# Shaping a minibinder against a DUF7673 protein

Our starting design is a 64-residue minibinder whose two helices lie against a DUF7673 domain-containing protein from Pseudomonadaceae. None of these binders has been made or tested; structures and outcomes alike are computed.

Target: MGRSISATLAKALAYQLQRPAIVIAGEQALHRLIPVALRDSGQSRVIGRLLLNLYDGSAYPFDLTELRLLDLELFEDSLRVLMLDYSPEVNVHERVPNGTAIWQRLIALWAPAAVTK

Starting design: SKEKEKEAEKLMKQIRKYNKYLGKMAMKALKNGGSLSPAEEKKSLKVFKKLQKALRELHKVLRQ

On the binder's first helix, Met12 and Arg16 meet the target loop around Glu89, while Asn19 hydrogen-bonds to target Gln16, Ser87 and Glu89. Binder Leu22, Ala26 and Leu30 follow the target's N-terminal helix. From the binder's second helix, Ser44, Leu45 and Phe48 cover target Ile5, Thr8, Leu9 and Ala12.

Each step mutates the best binder so far, called the template.

## Along the target's helix and loop

Q: Step 1 makes M27V and E41W. Met27 grazes target Leu17, and Glu41 grazes target Arg3, Ser6 and Leu9. What is the predicted outcome?

A: Greatly impaired binding, with no reliable pose. Valine's poor fit to helices or tryptophan's bulk may be responsible.

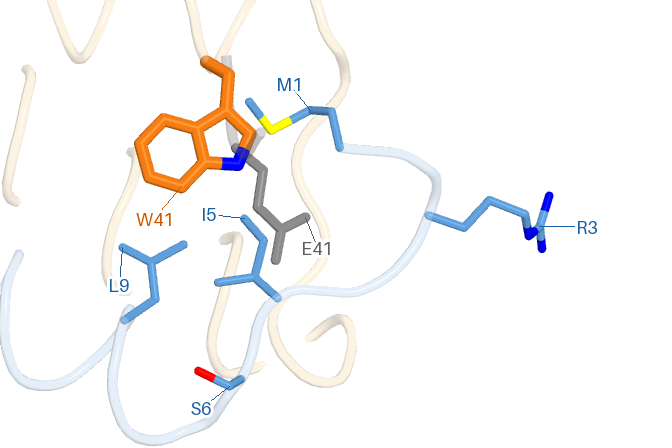
E41W beside target Arg3, Ser6 and Leu9, with the old side chain gray, the new one orange and target residues blue. Dashes in these pictures mark polar contacts in a single prediction; only those that persist from model to model count as bonds in the text.

Q: Step 2 makes M12Y and N19Q. Met12 lies along target Pro88 to Asn91, and Asn19 bridges the target's helix and loop. Is modelled binding tighter or looser?

A: Much looser. Tyr12 loses target Asn91, and Gln19 hydrogen-bonds only to target Ser87. The longer amide may fit the bridge poorly, though tyrosine could also contribute.

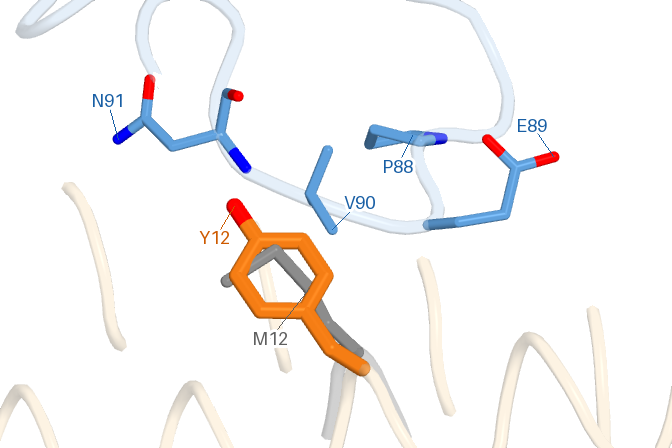
M12Y beside target Pro88, Glu89, Val90 and Asn91.

Q: Step 3 makes R16N, L30M and F48M. Arg16 bonds to the backbone of target Glu89, Leu30 touches target Leu17, and Phe48 covers target Thr8 and Ala12. Does predicted binding improve?

A: No, it declines sharply, and the binder's placement becomes uncertain. Disturbing several parts of the interface together may be too much.

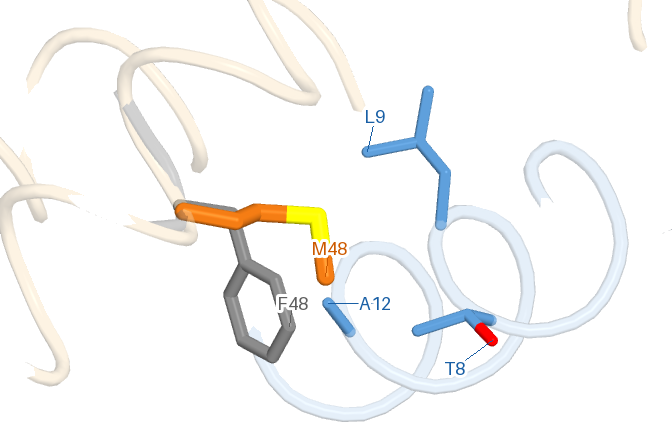
F48M overlaid on the template's pose, near target Thr8, Leu9 and Ala12.

Q: Step 4 makes M27F and E41W, revisiting the light contacts of Met27 with target Leu17 and Glu41 around target Ser6. Is predicted binding diminished?

A: Yes, severely, with no dependable pose. Tryptophan is a suspect, being shared with step 1, but it is never tried alone.

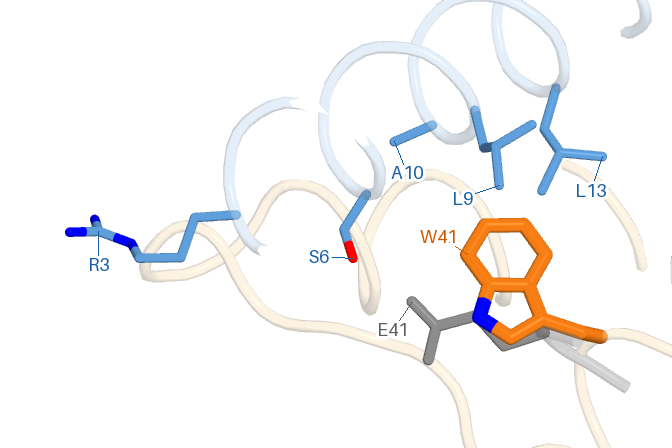
E41W among target Arg3, Ser6, Leu9, Ala10 and Leu13.

Q: Step 5 makes I15G and E41D. Ile15 brushes target Ser87 to Glu89, and Glu41 skims the target's N-terminal end. How does predicted affinity change?

A: It falls steeply, and no clear pose emerges. Such faint contacts explain little; glycine and aspartate may instead weaken the binder's helices.

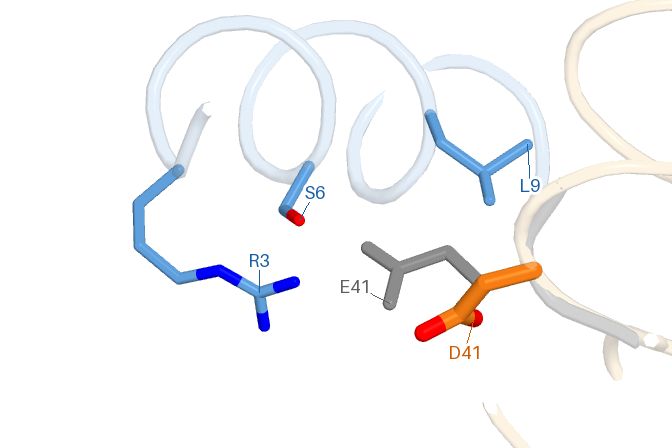
E41D overlaid on the template's pose, near target Arg3, Ser6 and Leu9.

Q: Step 6 makes R16T and L22T. Arg16 holds target Glu89, and Leu22 rests on target Gln16. What is the effect on computed affinity?

A: It decreases greatly, leaving the pose unresolved. Threonine, short and branched near the backbone, may neither reach these partners nor support the helix.

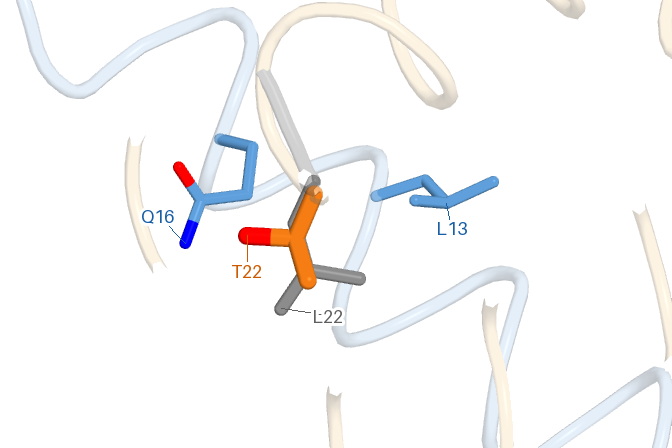
L22T overlaid on the template's pose, near target Leu13 and Gln16.

Q: Step 7 makes A26W and F48L. Ala26 sits against target Leu13 and Leu17, and Phe48 against target Thr8 and Ala12. How would you characterise the result?

A: Predicted binding is badly impaired, with no trustworthy placement. Tryptophan plausibly overfills alanine's space, although losing the ring at 48 may also matter.

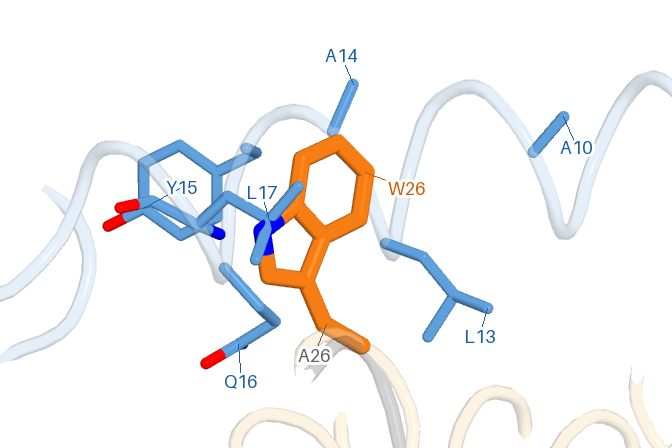
A26W overlaid on the template's pose, near target Leu13, Gln16 and Leu17.

## Around target Tyr86 to Asn91

Q: Step 8 makes N19S, K42R and L55I. Asn19 forms the bridge, Lys42 has no steady partner, and Leu55 grazes target Tyr86 to Pro88. Should we expect a tighter or a looser binder?

A: Far looser, by prediction, and without a settled pose. Serine may be too short to span helix and loop, but its effect is not isolated.

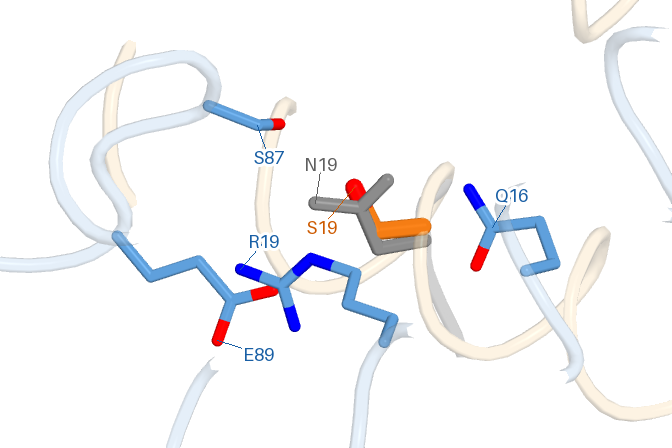
N19S overlaid on the template's pose, near target Gln16, Arg19, Ser87 and Glu89.

Q: Step 9, still from the starting design, makes L62K and R63A. Both old residues, at the end of the second helix, only brush target Ser58. Does predicted binding improve?

A: Yes, and this variant becomes the template. Lys62 hydrogen-bonds to target Asn91, Ala63 still brushes target Ser58, and binder Leu58 settles against target Pro88. Lysine's long, polar-tipped side chain may secure this end of the helix, though the mutations share the credit.

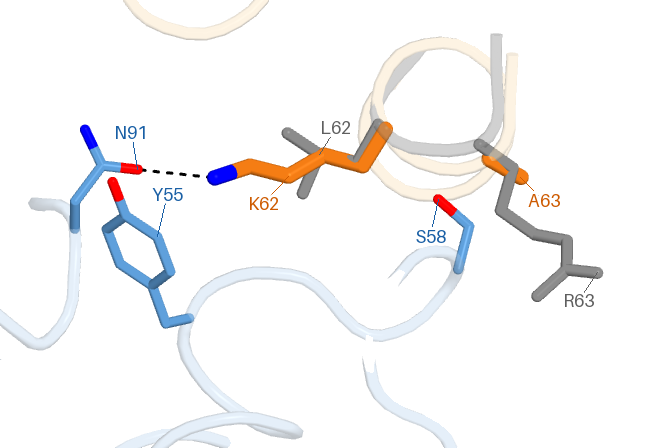
L62K and R63A beside target Tyr55, Ser58 and Asn91.

Q: Step 10 makes I15R and L22H. Ile15 lightly touches target Ser87 to Glu89, and Leu22 leans on target Gln16. Is modelled binding diminished?

A: Yes, heavily, and the binder cannot be placed reliably. Both sites may prefer nonpolar side chains, even with the target's acidic Glu89 nearby.

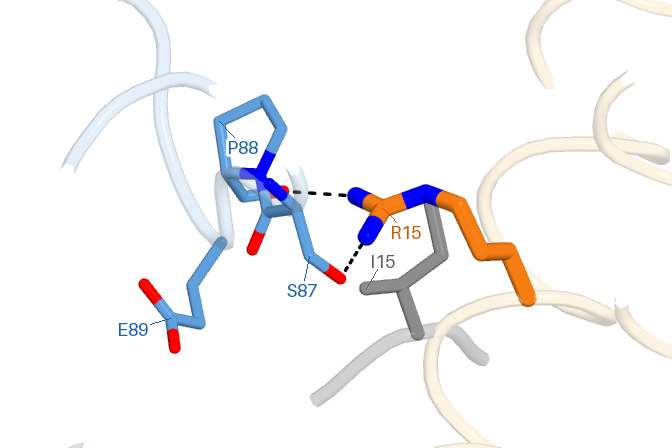
I15R beside target Ser87, Pro88 and Glu89.

Q: Step 11 makes A29Y, K49Y and L55K. Ala29 and Lys49 lack steady partners, while Leu55 skims target Tyr86 to Pro88. What happens to predicted affinity?

A: It rises, and all three mutations enter the template. Tyr29 packs against target Ile5 and Leu13, while Tyr49 merely grazes target Thr8. Lys55 hydrogen-bonds to the backbone of target Tyr86 and lies on Pro88. Binder Ile15 now presses on target Pro88 and Glu89, as binder Met12 leaves that proline. Added nonpolar coverage and the backbone bond may both help.

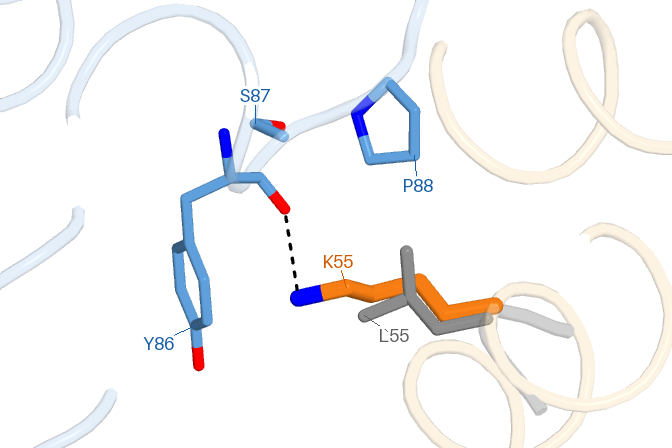
L55K beside target Tyr86, Ser87 and Pro88.

Q: Step 12 makes M12H, M27K and Y49R. Met12 covers target Glu89 to Asn91, Met27 now rests on target Leu17, and Tyr49 grazes target Thr8. How is computed affinity affected?

A: Not discernibly, so the template stays. His12 hydrogen-bonds to target Asn91 and the Pro88 backbone, but Lys27 scarcely reaches target Leu17, and Arg49 has no steady partner. Gains and losses may cancel.

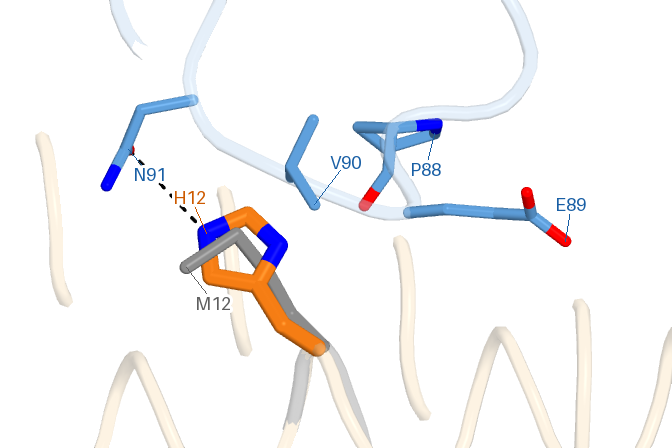
M12H beside target Pro88, Glu89, Val90 and Asn91.

## Between target Gln16 and the loop

Q: Step 13 makes N19Q and K55A. Asn19 bonds to target Gln16, Ser87 and Glu89, and Lys55 to the backbone of target Tyr86. What binding outcome is predicted?

A: Impaired binding. Gln19 keeps only the bond to target Gln16, and Ala55 cannot bond to target Tyr86. A weaker hold on the loop probably outweighs a new bond from binder Glu41 to the backbone of target Ser6. As in step 2, glutamine makes just one side of the bridge.

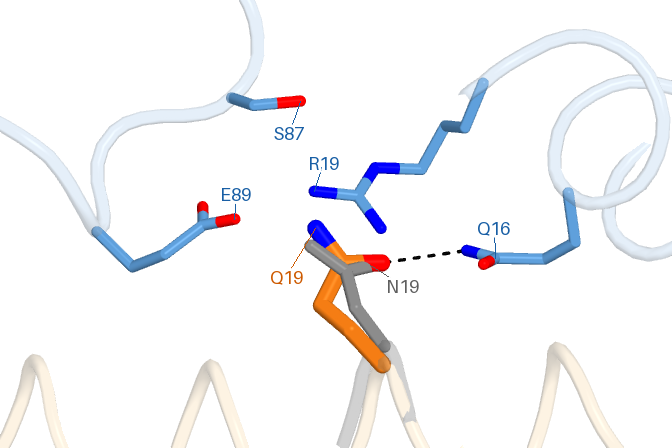
N19Q beside target Gln16, Arg19, Ser87 and Glu89.

Q: Step 14 makes N19D and L22W, replacing the bridging Asn19 and the Leu22 that rests on target Gln16. Is predicted binding tighter or looser than the template's?

A: Much looser. Asp19 forms a salt bridge with target Arg19 but sits near target Glu89, a like charge. Trp22 spreads over target Leu9, Ala12, Leu13 and Gln16, yet binder Ile15, Met27 and Lys55 lose contacts. Repulsion, bulk or both may shift the binder.

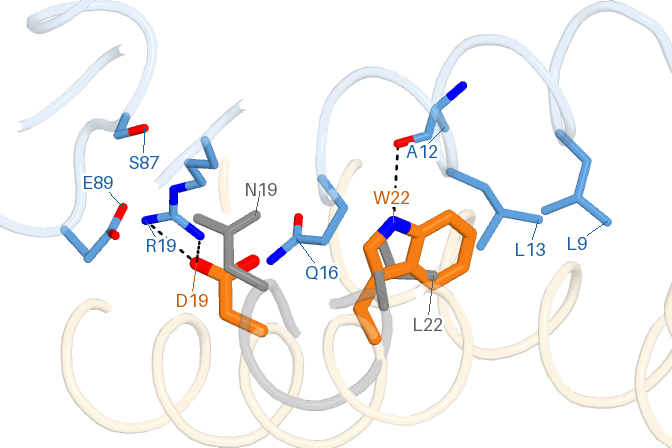
N19D and L22W among target Leu9, Leu13, Gln16, Arg19 and Glu89.

Q: Step 15 makes G23T, K55R and K62R. Gly23 hardly touches target Gln16, while Lys55 and Lys62 bond to target Tyr86 and Asn91, respectively. Does modelled binding improve?

A: No, it declines. Thr23, Arg55 and Arg62 hydrogen-bond to those same partners, but binder Ile15 loses its packing with target Pro88, as does binder Met27 with target Leu17. The larger side chains may hold the surfaces apart.

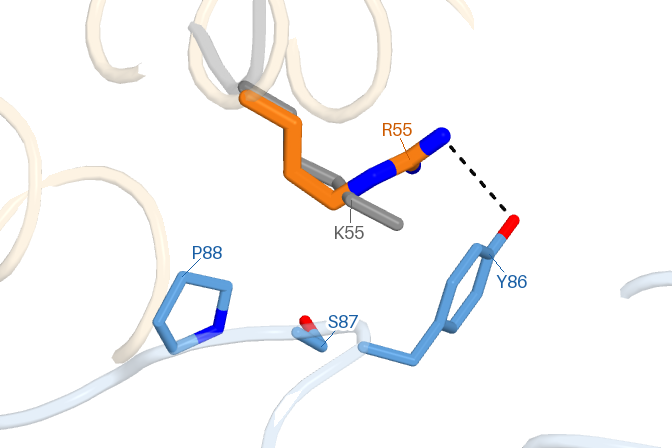
K55R beside target Tyr86, Ser87 and Pro88.

## The patch around target Leu9

Q: Step 16 makes L36F and F48H. Leu36, in the binder's loop, brushes target Leu9 and Leu13, and Phe48 covers target Thr8 and Ala12. Is predicted binding diminished?

A: No, it is about the same, and the template stays. Phe36 lies against target Ile5, Leu9 and Leu13, His48 keeps only target Ala12, and binder Glu41 bonds to the backbone of target Ser6. The added contacts may offset the loss.

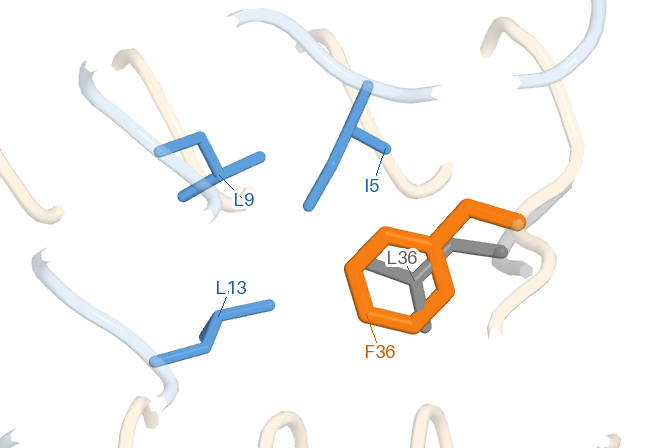
L36F beside target Ile5, Leu9 and Leu13.

## The whole interface

The best design comes from step 11 and carries A29Y, K49Y, L55K, L62K and R63A. It is predicted to bind far better than the start, with a confidently modelled interface, although binder Glu9 sits near the like charge of target Glu94.

Final design: SKEKEKEAEKLMKQIRKYNKYLGKMAMKYLKNGGSLSPAEEKKSLKVFYKLQKAKRELHKVKAQ

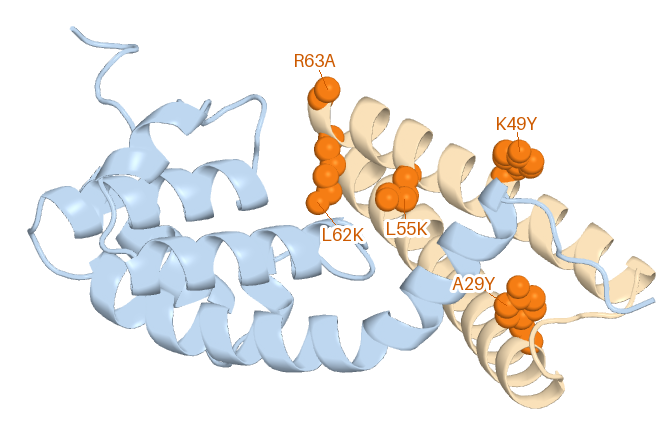
The final complex, with the target pale blue, the binder pale orange and side chains that differ from the start as orange spheres.

Because mutations always come in groups here, preferences at single positions are inferences. The predictions favor asparagine at binder position 19, linking target Gln16 to Ser87 and Glu89. Along the target loop, they favor hydrogen-bond donors at binder Arg16, Lys55 and Lys62, supported by nonpolar Met12, Ile15 and Leu58. Against the target's N-terminal region, they favor a small binder Ala26 amid the larger Leu22, Met27, Tyr29, Leu30, Leu45 and Phe48. Histidine at 12 or 48 appears tolerable in the combinations tried.

The predictions argue against changing the length or charge of binder residue 19, placing tryptophan at 22, 26 or 41, putting polar side chains at 15 and 22, and introducing residues that weaken the helices. New hydrogen bonds appear to be a poor trade when existing packing is lost to make them.